# Side-chain replacements in a minibinder against yeast profilin

The target was profilin from *Saccharomyces cerevisiae*.

Target sequence: MSWQAYTDNLIGTGKVDKAVIYSRAGDAVWATSGGLSLQPNEIGEIVQGFDNPAGLQSNGLHIQGQKFMLLRADDRSIYGRHDAEGVVCVRTKQTVIIAHYPPTVQAGEATKIVEQLADYLIGVQY

Starting binder sequence: QLAPELREYLEEFVRSQGYSEEFAKAIFEYAETPKGREFFLEEYRRYREQGEEALKEPGPDFYDIIYDFIKANQ

Computed backbone of the complex, before any changes:
């Protein structure tokens, strides 16, 4: 299955409306659907945030220029919220999956499908 | 004021999830309201029955509930 098929399948669930998969270091886009594209500083802060959340705690999470309140950040998962929409970032062995959910979606439904994709990728060594 | 058992559960839940300081503070504040206390007592009952499995997956509406509480108290 191609990397584009993974981001397309995320969109196809109806629980996220944009998704991108970066290399784990955040230096390459492997796939994107729905027009999600991060500025270099935005992806850099996310990648660093998995190992050290201090920057995200201080400044919040920024996606395409929009600030999201940090809800969670650990070595695998970073969640952000702005009003009724949010972002889910999950790191695997080789990737960072980033998805946005619109106001019509419950946050836990979006986090679930992104975490499930991450579980699958980790299980096949990605 | 939270009962000791509920506070201990919430501390473990928050730690296990890696919640930010701001979000964790809101969780504890919500738990001290009547609605929040009822909500987390039900989650605590599940935890007593299921153990660590109950810590892994908050319900699908959890983040919406806590964020609505944050907004209502700004």
């Amino acid at each position: 299955m191609s990397w584009q098929a993974y981001t397309d399948n995320l969109i196809g669930t109806g629980k996220v409306d944009k998704a991108v998969i970066y290399s784990r270091a955040g230096d390459a886009v492997w796939a994107t659907s729905g027009g999600l594209s991060l500025q270099p500083n935005e992806i850099g802060e996310i990648v660093q945030g998995f190992d050290n959340p201090a920057g995200l705690q201080s400044n919040g999470l920024h996606i395409q220029g929009q600030k999201f309140m940090l809800l969670r950040a650990d070595d695998r998962s970073i969640y952000g919220r702005h009003d009724a929409e949010g972002v889910v970032c999950v790191r695997t062995k080789q990737t960072v999956i980033i998805a946005h959910y619109p106001p019509t979606v419950q946050a836990g439904e979006a986090t679930k499908i992104v975490e499930q994709l991450a579980d699958y990728l980790i299980g096949v060594q990605y | 004021q939270l009962a000791p058992e509920l506070r201990e559960y919430l501390e473990e839940f928050v730690r296990s999830q890696g919640y930010s300081e701001e979000f964790a503070k809101a969780i504890f504040e919500y738990a001290e309201t009547p609605k929040g206390r009822e909500f987390f007592l039900e989650e605590y009952r599940r935890y007593r029955e299921q153990g660590e499995e109950a810590l892994k997956e908050p319900g699908p509406d959890f983040y919406d509930i806590i964020y609505d509480f944050i907004k209502a108290n700004q």

All structures and binding changes here were predicted by a computational model, and none was measured.

## Round 1

The first replacements were Gly18→Asn, Glu22→Gln and Glu57→Gln. In the starting binder, loop residue Gly18 made a backbone hydrogen bond with target Ala73, Glu22 in helix 2 lay against target Met69, and loop residue Glu57 had no lasting contact.

With these replacements, the binder was predicted to hold the target less firmly, so the start remained the working design. Asn18 kept the backbone bond and reached target Asp74, while Gln22 stayed on Met69. The contacts did not explain the decline.

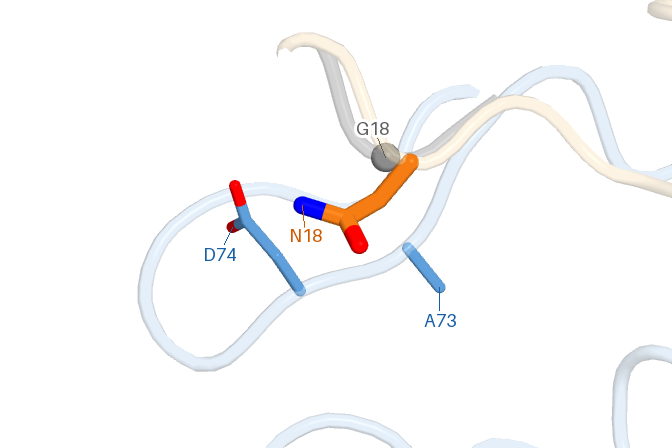
Gly18→Asn beside target Ala73 and Asp74, with the old side chain in gray, the new one in orange and target residues in blue. Only one of the repeated predictions is pictured each time, with dashes for its possible hydrogen bonds; a bond that most other predictions lack is treated as absent in the text.

## Round 2

Glu22→Gln, at the contact with target Met69, came with Gln1→Gly and Ile66→Val, at positions lacking steady target contact.

In predicted binding, this variant was about on par with the working design, and it was not kept. Gln22 still rested on Met69, suggesting that this contact did not need a negative charge.

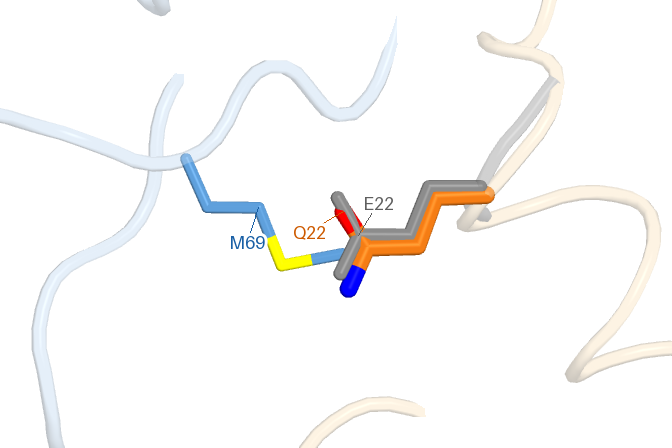
Glu22→Gln next to target Met69.

## Round 3

This round combined Glu22→Arg, Asp61→Glu and Tyr63→Phe. Glu22 had touched target Met69, loop residue Asp61 had grazed target Gln106, and Tyr63 in helix 5 had nestled against target Leu71, Tyr79 and Ala107.

The prediction was a large regression from the working design. Arg22 and Glu61 made much the same contacts as before, but Phe63 lost Ala107, and binder Asp64 lost its hydrogen bond to that residue. Binder Tyr19 and Ile70 also lost their packing. The blame could not be assigned to any one replacement.

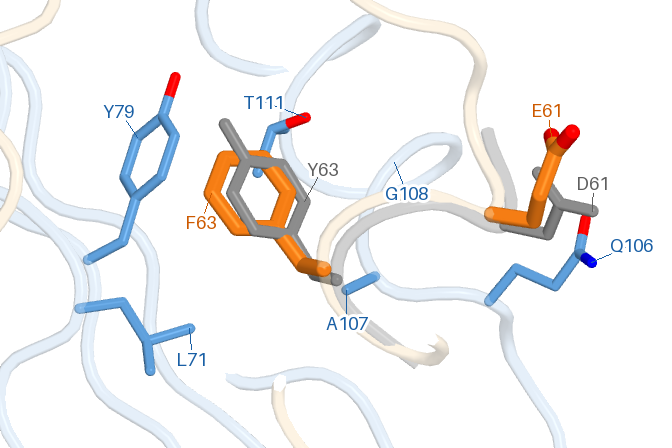
Tyr63→Phe and Asp61→Glu among target Leu71, Tyr79, Gln106 and Ala107.

## Round 4

Next came Ser20→Glu, Glu22→Trp and Tyr67→Lys. Loop residue Ser20 had hydrogen-bonded to the target backbone at Leu70 and Leu71, and Glu22 had touched target Met69. Tyr67 in helix 5 had covered target Met69, Arg81 and Asp83.

Against this variant, the working design was expected to be by far the better binder. No reliable bound arrangement emerged, so there were no new contacts to interpret.

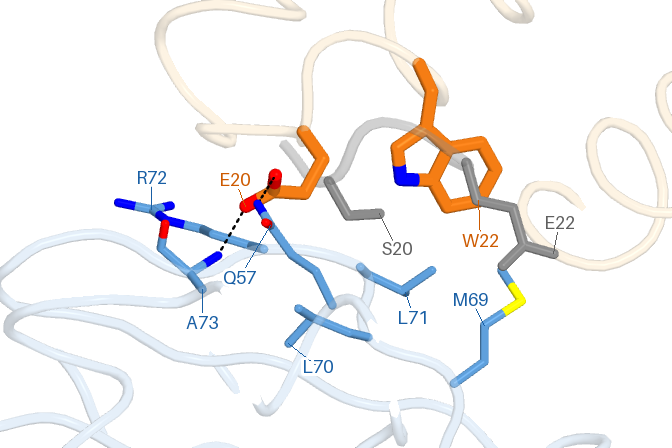
Ser20→Glu and Glu22→Trp near target Gln57 and the strand from Met69 to Ala73.

## Round 5

Tyr63→Phe was tested alone, removing the hydroxyl from the ring that lay against target Leu71, Tyr79 and Ala107.

The modelled binder held the target less firmly. Phe63 kept all three partners, but binder Asp64 lost its bond to the Ala107 backbone, and binder Tyr19 left target Arg72. The hydroxyl may have helped seat the binder in a way that ring packing alone could not.

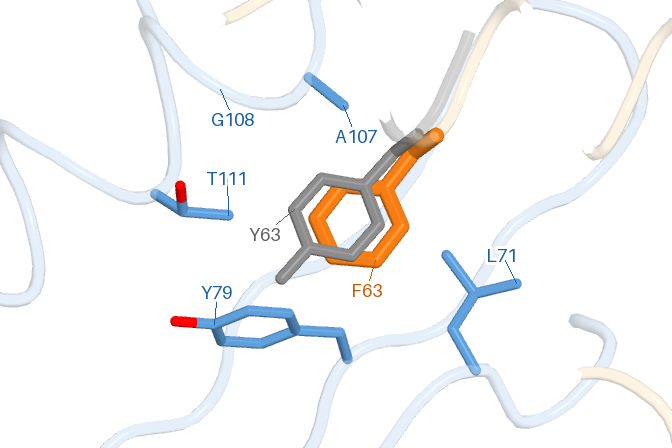
Tyr63→Phe surrounded by target Leu71, Tyr79, Ala107, Gly108 and Thr111.

## Round 6

Asp61→Asn removed the charge from a loop residue that only brushed target Gln106.

This made the binder inferior to the working design in predicted binding. Asn61 touched Gln106 just as lightly, and binder Glu21 gained packing against target Gln57. Neither observation accounted for the loss.

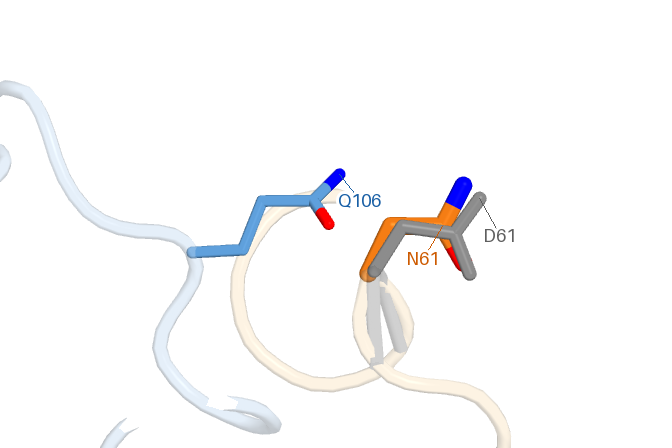
Asp61→Asn beside target Gln106.

## Round 7

Glu22→Val and Asp61→Ser, near target Met69 and Gln106 respectively, accompanied Asp64→Ser. Asp64 in helix 5 had formed a salt bridge with target Arg81 and a hydrogen bond to the backbone of target Ala107.

The computed result was a step back from the working design. Ser64 made neither interaction and Val22 lost Met69, although binder Glu57 gained a hydrogen bond to target Thr111. Losing the carboxylate beside Arg81 was a plausible cause, but it was not tested separately.

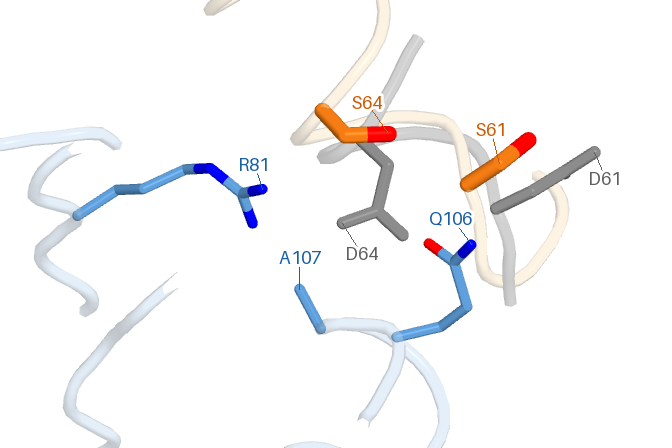
Asp64→Ser and Asp61→Ser with target Arg81, Gln106 and Ala107.

## Round 8

Glu22→Val was joined by Gln50→Glu and Lys71→Met. Glu22 had rested on target Met69, Gln50 in helix 3 had no stable partner, and Lys71 in helix 5 had skimmed target Asp83.

The variant was expected to roughly match the working design, which stayed in place. Val22 and Met71 only grazed Met69, while binder Glu57 formed a salt bridge with target Arg72 and binder Tyr19 lost its packing there. Either close packing at position 22 mattered little, or gains offset losses.

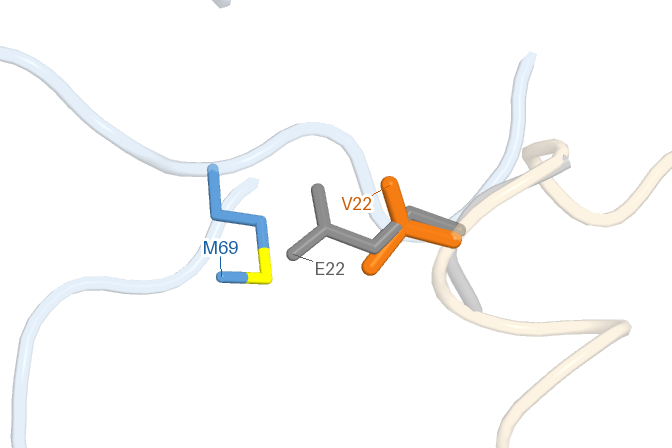
Glu22→Val next to target Met69.

## Round 9

Tyr67→Lys was tried alone. The tyrosine had lain across target Met69, Arg81 and Asp83 and hydrogen-bonded to the Asp83 backbone.

With lysine there, the binder was predicted to hold the target far less firmly. It could not be placed with confidence, so this replacement alone could have accounted for round 4. Lysine probably failed to supply the ring's broad surface, and its positive charge may have been unwelcome beside Arg81.

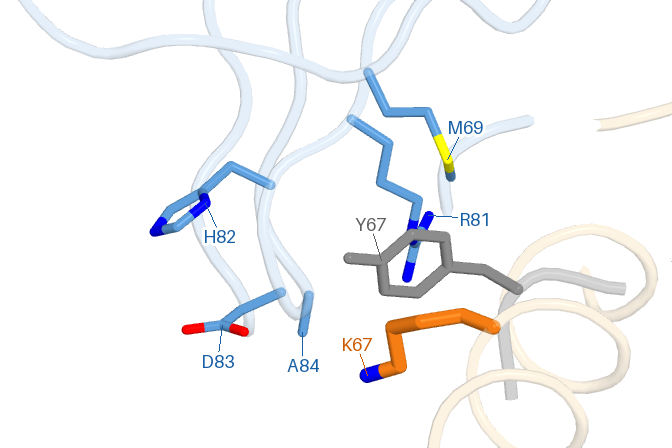
Tyr67→Lys with target Met69, Arg81, His82 and Asp83.

## Round 10

This set comprised Gly18→Asn, Ser20→Thr and Glu57→Gln. Gly18 and Ser20 had bonded to the target strand at Ala73, Leu70 and Leu71, with Ser20 also packing against Leu70. Glu57 had no steady partner.

In predicted binding, the variant was superior, and it became the working design. Thr20 kept serine's bonds and added packing against Leu71, plausibly through its extra methyl group. Asn18 hydrogen-bonded to target Asp74, and binder Gln57 met target Lys112. The other two replacements had both appeared in the weaker variant of round 1, which pointed toward Thr20 without isolating it.

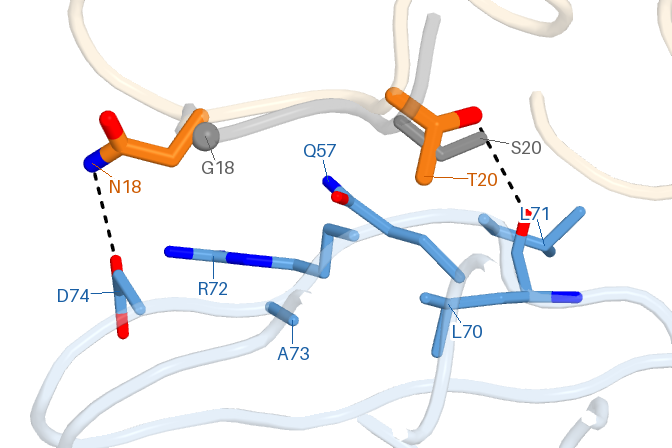
Ser20→Thr and Gly18→Asn along target Leu70, Leu71, Arg72, Ala73 and Asp74.

## Round 11

Phe13→Tyr, at a helix 1 position without steady target contact, came with the reversions Asn18→Gly and Gln57→Glu. Binder Asn18 had engaged target Ala73 and Asp74, and binder Gln57 had touched target Lys112.

The prediction showed essentially no change, and the working design stood. Gly18 kept the Ala73 backbone bond but lost Asp74, and Glu57 scarcely reached Lys112. Those side-chain contacts thus seemed dispensable, again favoring Thr20 as the source of the earlier gain.

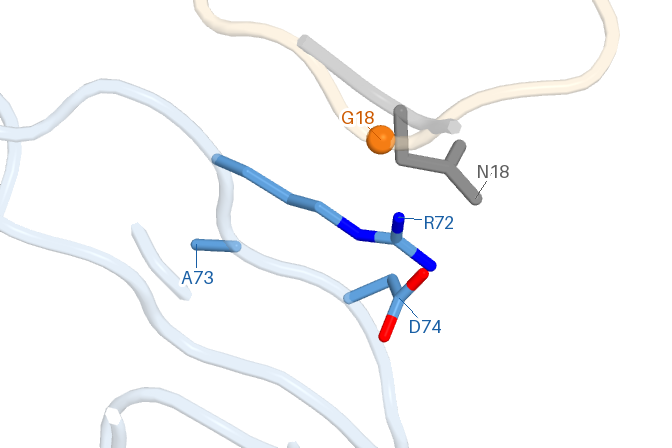
Asn18→Gly beside target Arg72, Ala73 and Asp74.

## Round 12

The replacements were Gln17→Glu, Tyr19→Glu and Asp64→Asn. Gln17 in helix 1 had hydrogen-bonded to target Arg72, loop residue Tyr19 had leaned on the same arginine, and Asp64 had held target Arg81 and Ala107.

The working design was expected to remain much the better binder. The variant had no dependable placement on the target. Acids near Arg72 apparently could not make up for removing an amide, an aromatic ring and the charge facing Arg81, though the individual costs were unknown.

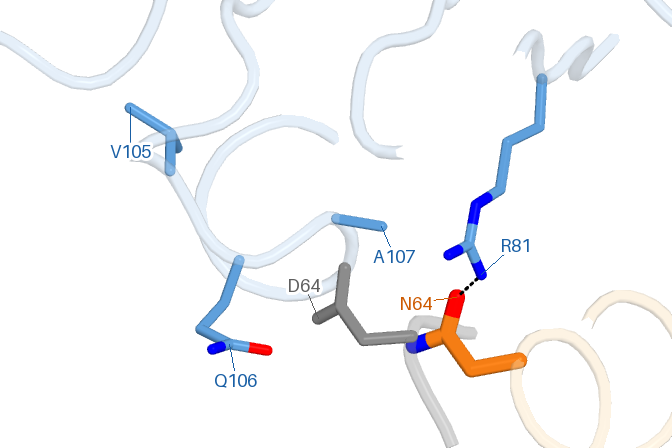
Asp64→Asn with target Arg81, Val105, Gln106 and Ala107.

## Round 13

Asp61→Asn returned, now on the design from round 10, where Asp61 still only brushed target Gln106.

With this replacement, the modelled binder held the target slightly more firmly, and Asn61 was carried forward. Its contact stayed marginal, and binder Gln57 lost target Lys112, so the contacts offered no explanation. The same replacement had hurt in round 6, suggesting that its effect depended on the surrounding sequence.

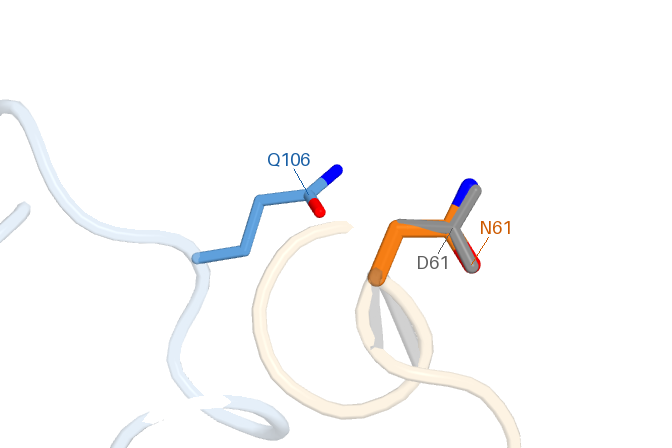
Asp61→Asn near target Gln106.

## Round 14

Thr20→Trp, Pro60→Asn and Ile70→Ser were made together. Thr20 had fitted against target Leu70 and Leu71, loop residue Pro60 had contacted target Gly108 and Glu109, and binder Ile70 in helix 5 had touched target Met69.

The variant was far inferior to the working design in computed binding. Trp20 reached target Pro53 and Gln57 but lost the Leu70 hydrogen bond, while binder Gln17 and Asn18 lost bonds to target Arg72 and Ala73. Asn60 gained a bond to target Lys112, and Ser70 hardly reached Met69. The bulky indole may have pried the loop off the strand, with the loss of isoleucine adding to the cost.

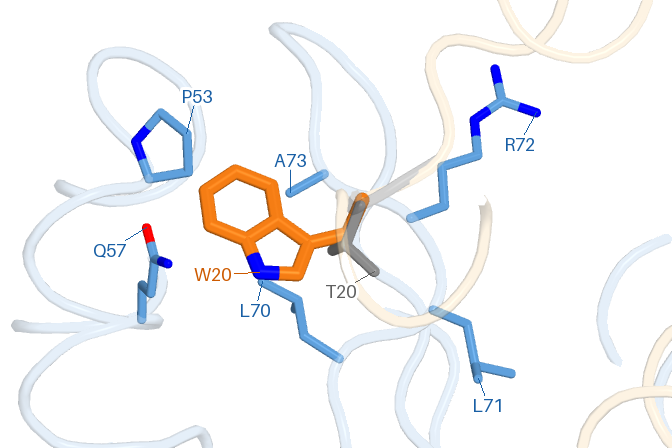
Thr20→Trp among target Pro53, Gln57, Leu70 and Leu71.

## Round 15

Here the replacements were Phe13→Leu, Thr20→Ser and Glu22→Val. Phe13 had no regular partner, Thr20 had packed against target Leu70 and Leu71, and Glu22 had touched target Met69.

The prediction was a probable regression, and the set was not kept. Ser20 retained its hydrogen bonds but lost the Leu71 packing, Val22 left Met69, and binder Asn18 lost target Asp74. Thinner packing along the strand could have been responsible.

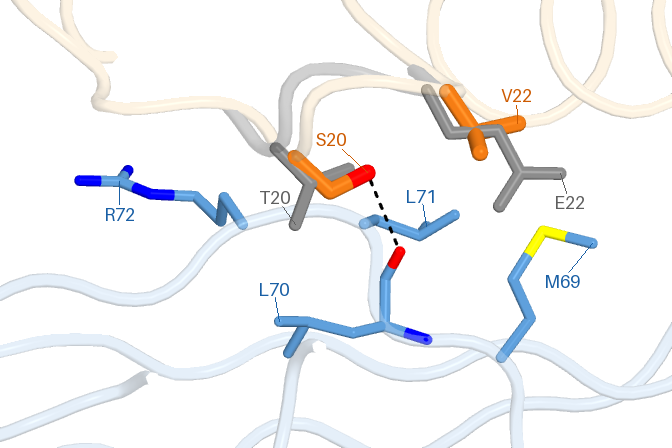
Thr20→Ser and Glu22→Val along target Met69, Leu70, Leu71 and Arg72.

## Round 16

Thr20→Ser was next combined with Gln17→Lys and Pro60→Ala. Thr20 had contacted target Leu70 and Leu71, Gln17 had bonded to target Arg72, and Pro60 had met target Gly108 and Glu109.

The working design was predicted to stay the better binder. Lys17 kept the backbone bond but traded a side-chain hydrogen bond for a positive charge close to Arg72. Ser20 again lost the Leu71 packing, while Ala60 preserved the Gly108 bond. Charge repulsion and reduced packing were both plausible contributors.

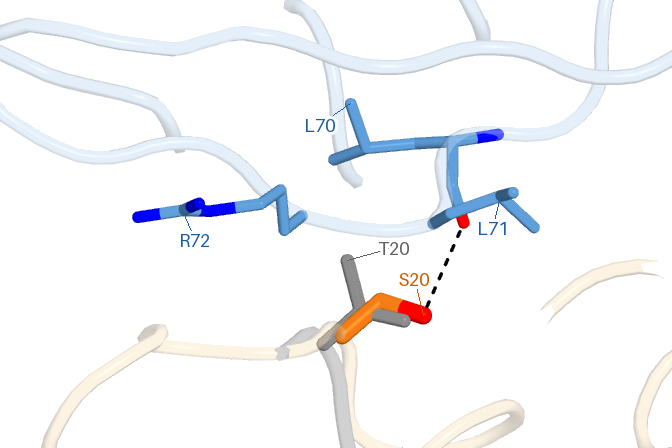
Thr20→Ser beside target Leu70, Leu71 and Arg72.

## Round 17

This round brought Glu22→Gln, Glu52→Lys and Tyr63→Phe. Glu22 had touched target Met69, Glu52 in helix 4 had no lasting contact, and Tyr63 had rested against target Tyr79 and Ala107.

With these, the binder was expected to hold the target much less firmly. Gln22 kept Met69, Lys52 found no partner, and Phe63 still packed well, yet binder Tyr19 and Pro60 lost packing against target Arg72 and Glu109. The missing hydroxyl was the leading suspect, given round 5, but the contacts did not explain the size of the drop.

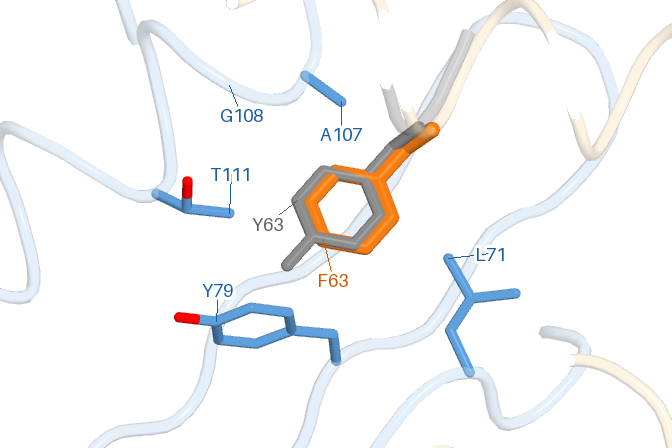
Tyr63→Phe against target Leu71, Tyr79 and Ala107.

## Round 18

Phe13→Leu, Glu22→Gln and Ile65→Leu were tried together. Of the old residues, only Glu22 had a steady partner, target Met69.

In predicted binding, the variant surpassed the working design and replaced it. Gln22 stayed on Met69, neither leucine made a stable target contact, and no new contact explained the gain. The leucines might have improved packing within the binder or stabilized helices 1 and 5, but no replacement was isolated.

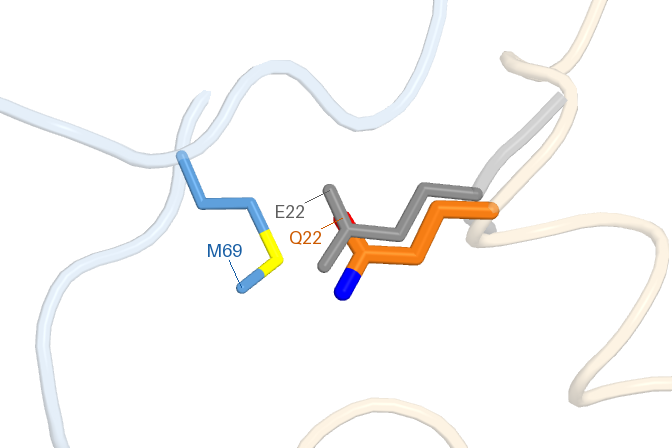
Glu22→Gln beside target Met69.

## Round 19

Ala3→Ser altered a loop residue near the binder's N-terminus that had no steady target contact.

Computed binding was about unchanged, and the working design kept its alanine. Ser3 also found no partner, so its hydroxyl presumably had little to offer the interface.

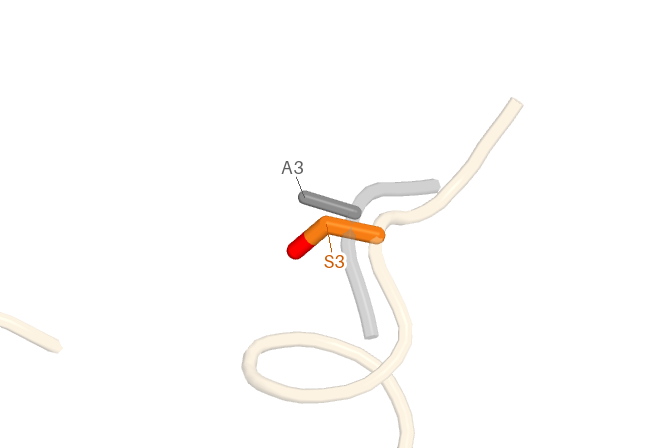
Ala3→Ser, with no target residue close enough to be drawn.

## The final design and what the predictions favor

The best design came from round 18: QLAPELREYLEELVRSQNYTEQFAKAIFEYAETPKGREFFLEEYRRYREQGEEALKQPGPNFYDLIYDFIKANQ

It carried Phe13→Leu, Gly18→Asn, Ser20→Thr, Glu22→Gln, Glu57→Gln, Asp61→Asn and Ile65→Leu. Its interface was modelled with confidence, and it was predicted to bind far better than the start.

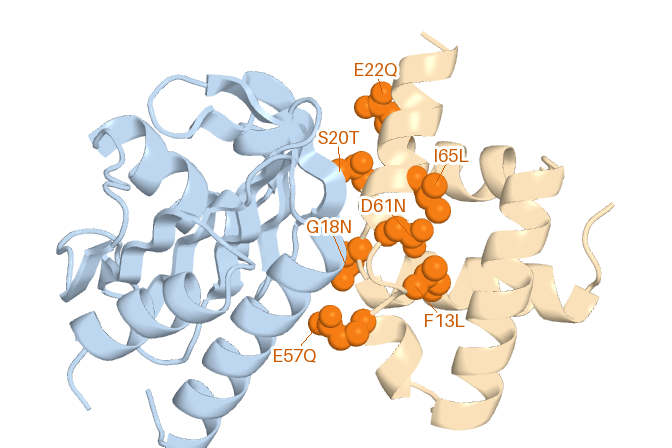
The final complex, with the target in pale blue, the binder in pale orange and side chains that differ from the start as orange spheres.

The predictions favored two main contact regions. In the first, binder residues 17 to 20 followed the target strand from Leu70 to Ala73, held by backbone hydrogen bonds. Compact threonine was preferred at 20, where it could both bond and pack. Neutral glutamine at 17 and aromatic tyrosine at 19 suited target Arg72, while 18 accepted glycine or asparagine. Nearby, binder Phe23 lay on target Leu71, and either glutamine or glutamate at 22 covered target Met69.

In the second, helix 5 supplied tyrosines at 63 and 67, the preferences best supported by single replacements. Position 63 appeared to need the hydroxyl as well as the ring, and 67 favored a broad ring able to bond to the target Asp83 backbone. The best design also retained acidic Asp64 for target Arg81, hydrophobic Ile70 for target Met69, and the backbone bond from loop residue Pro60 to target Gly108.

The predictions argued directly against phenylalanine at 63 and lysine at 67. On the weaker evidence of combined replacements, they also discouraged a bulky residue at 20, charged residues at 17 or 19, and removing the negative charge at 64.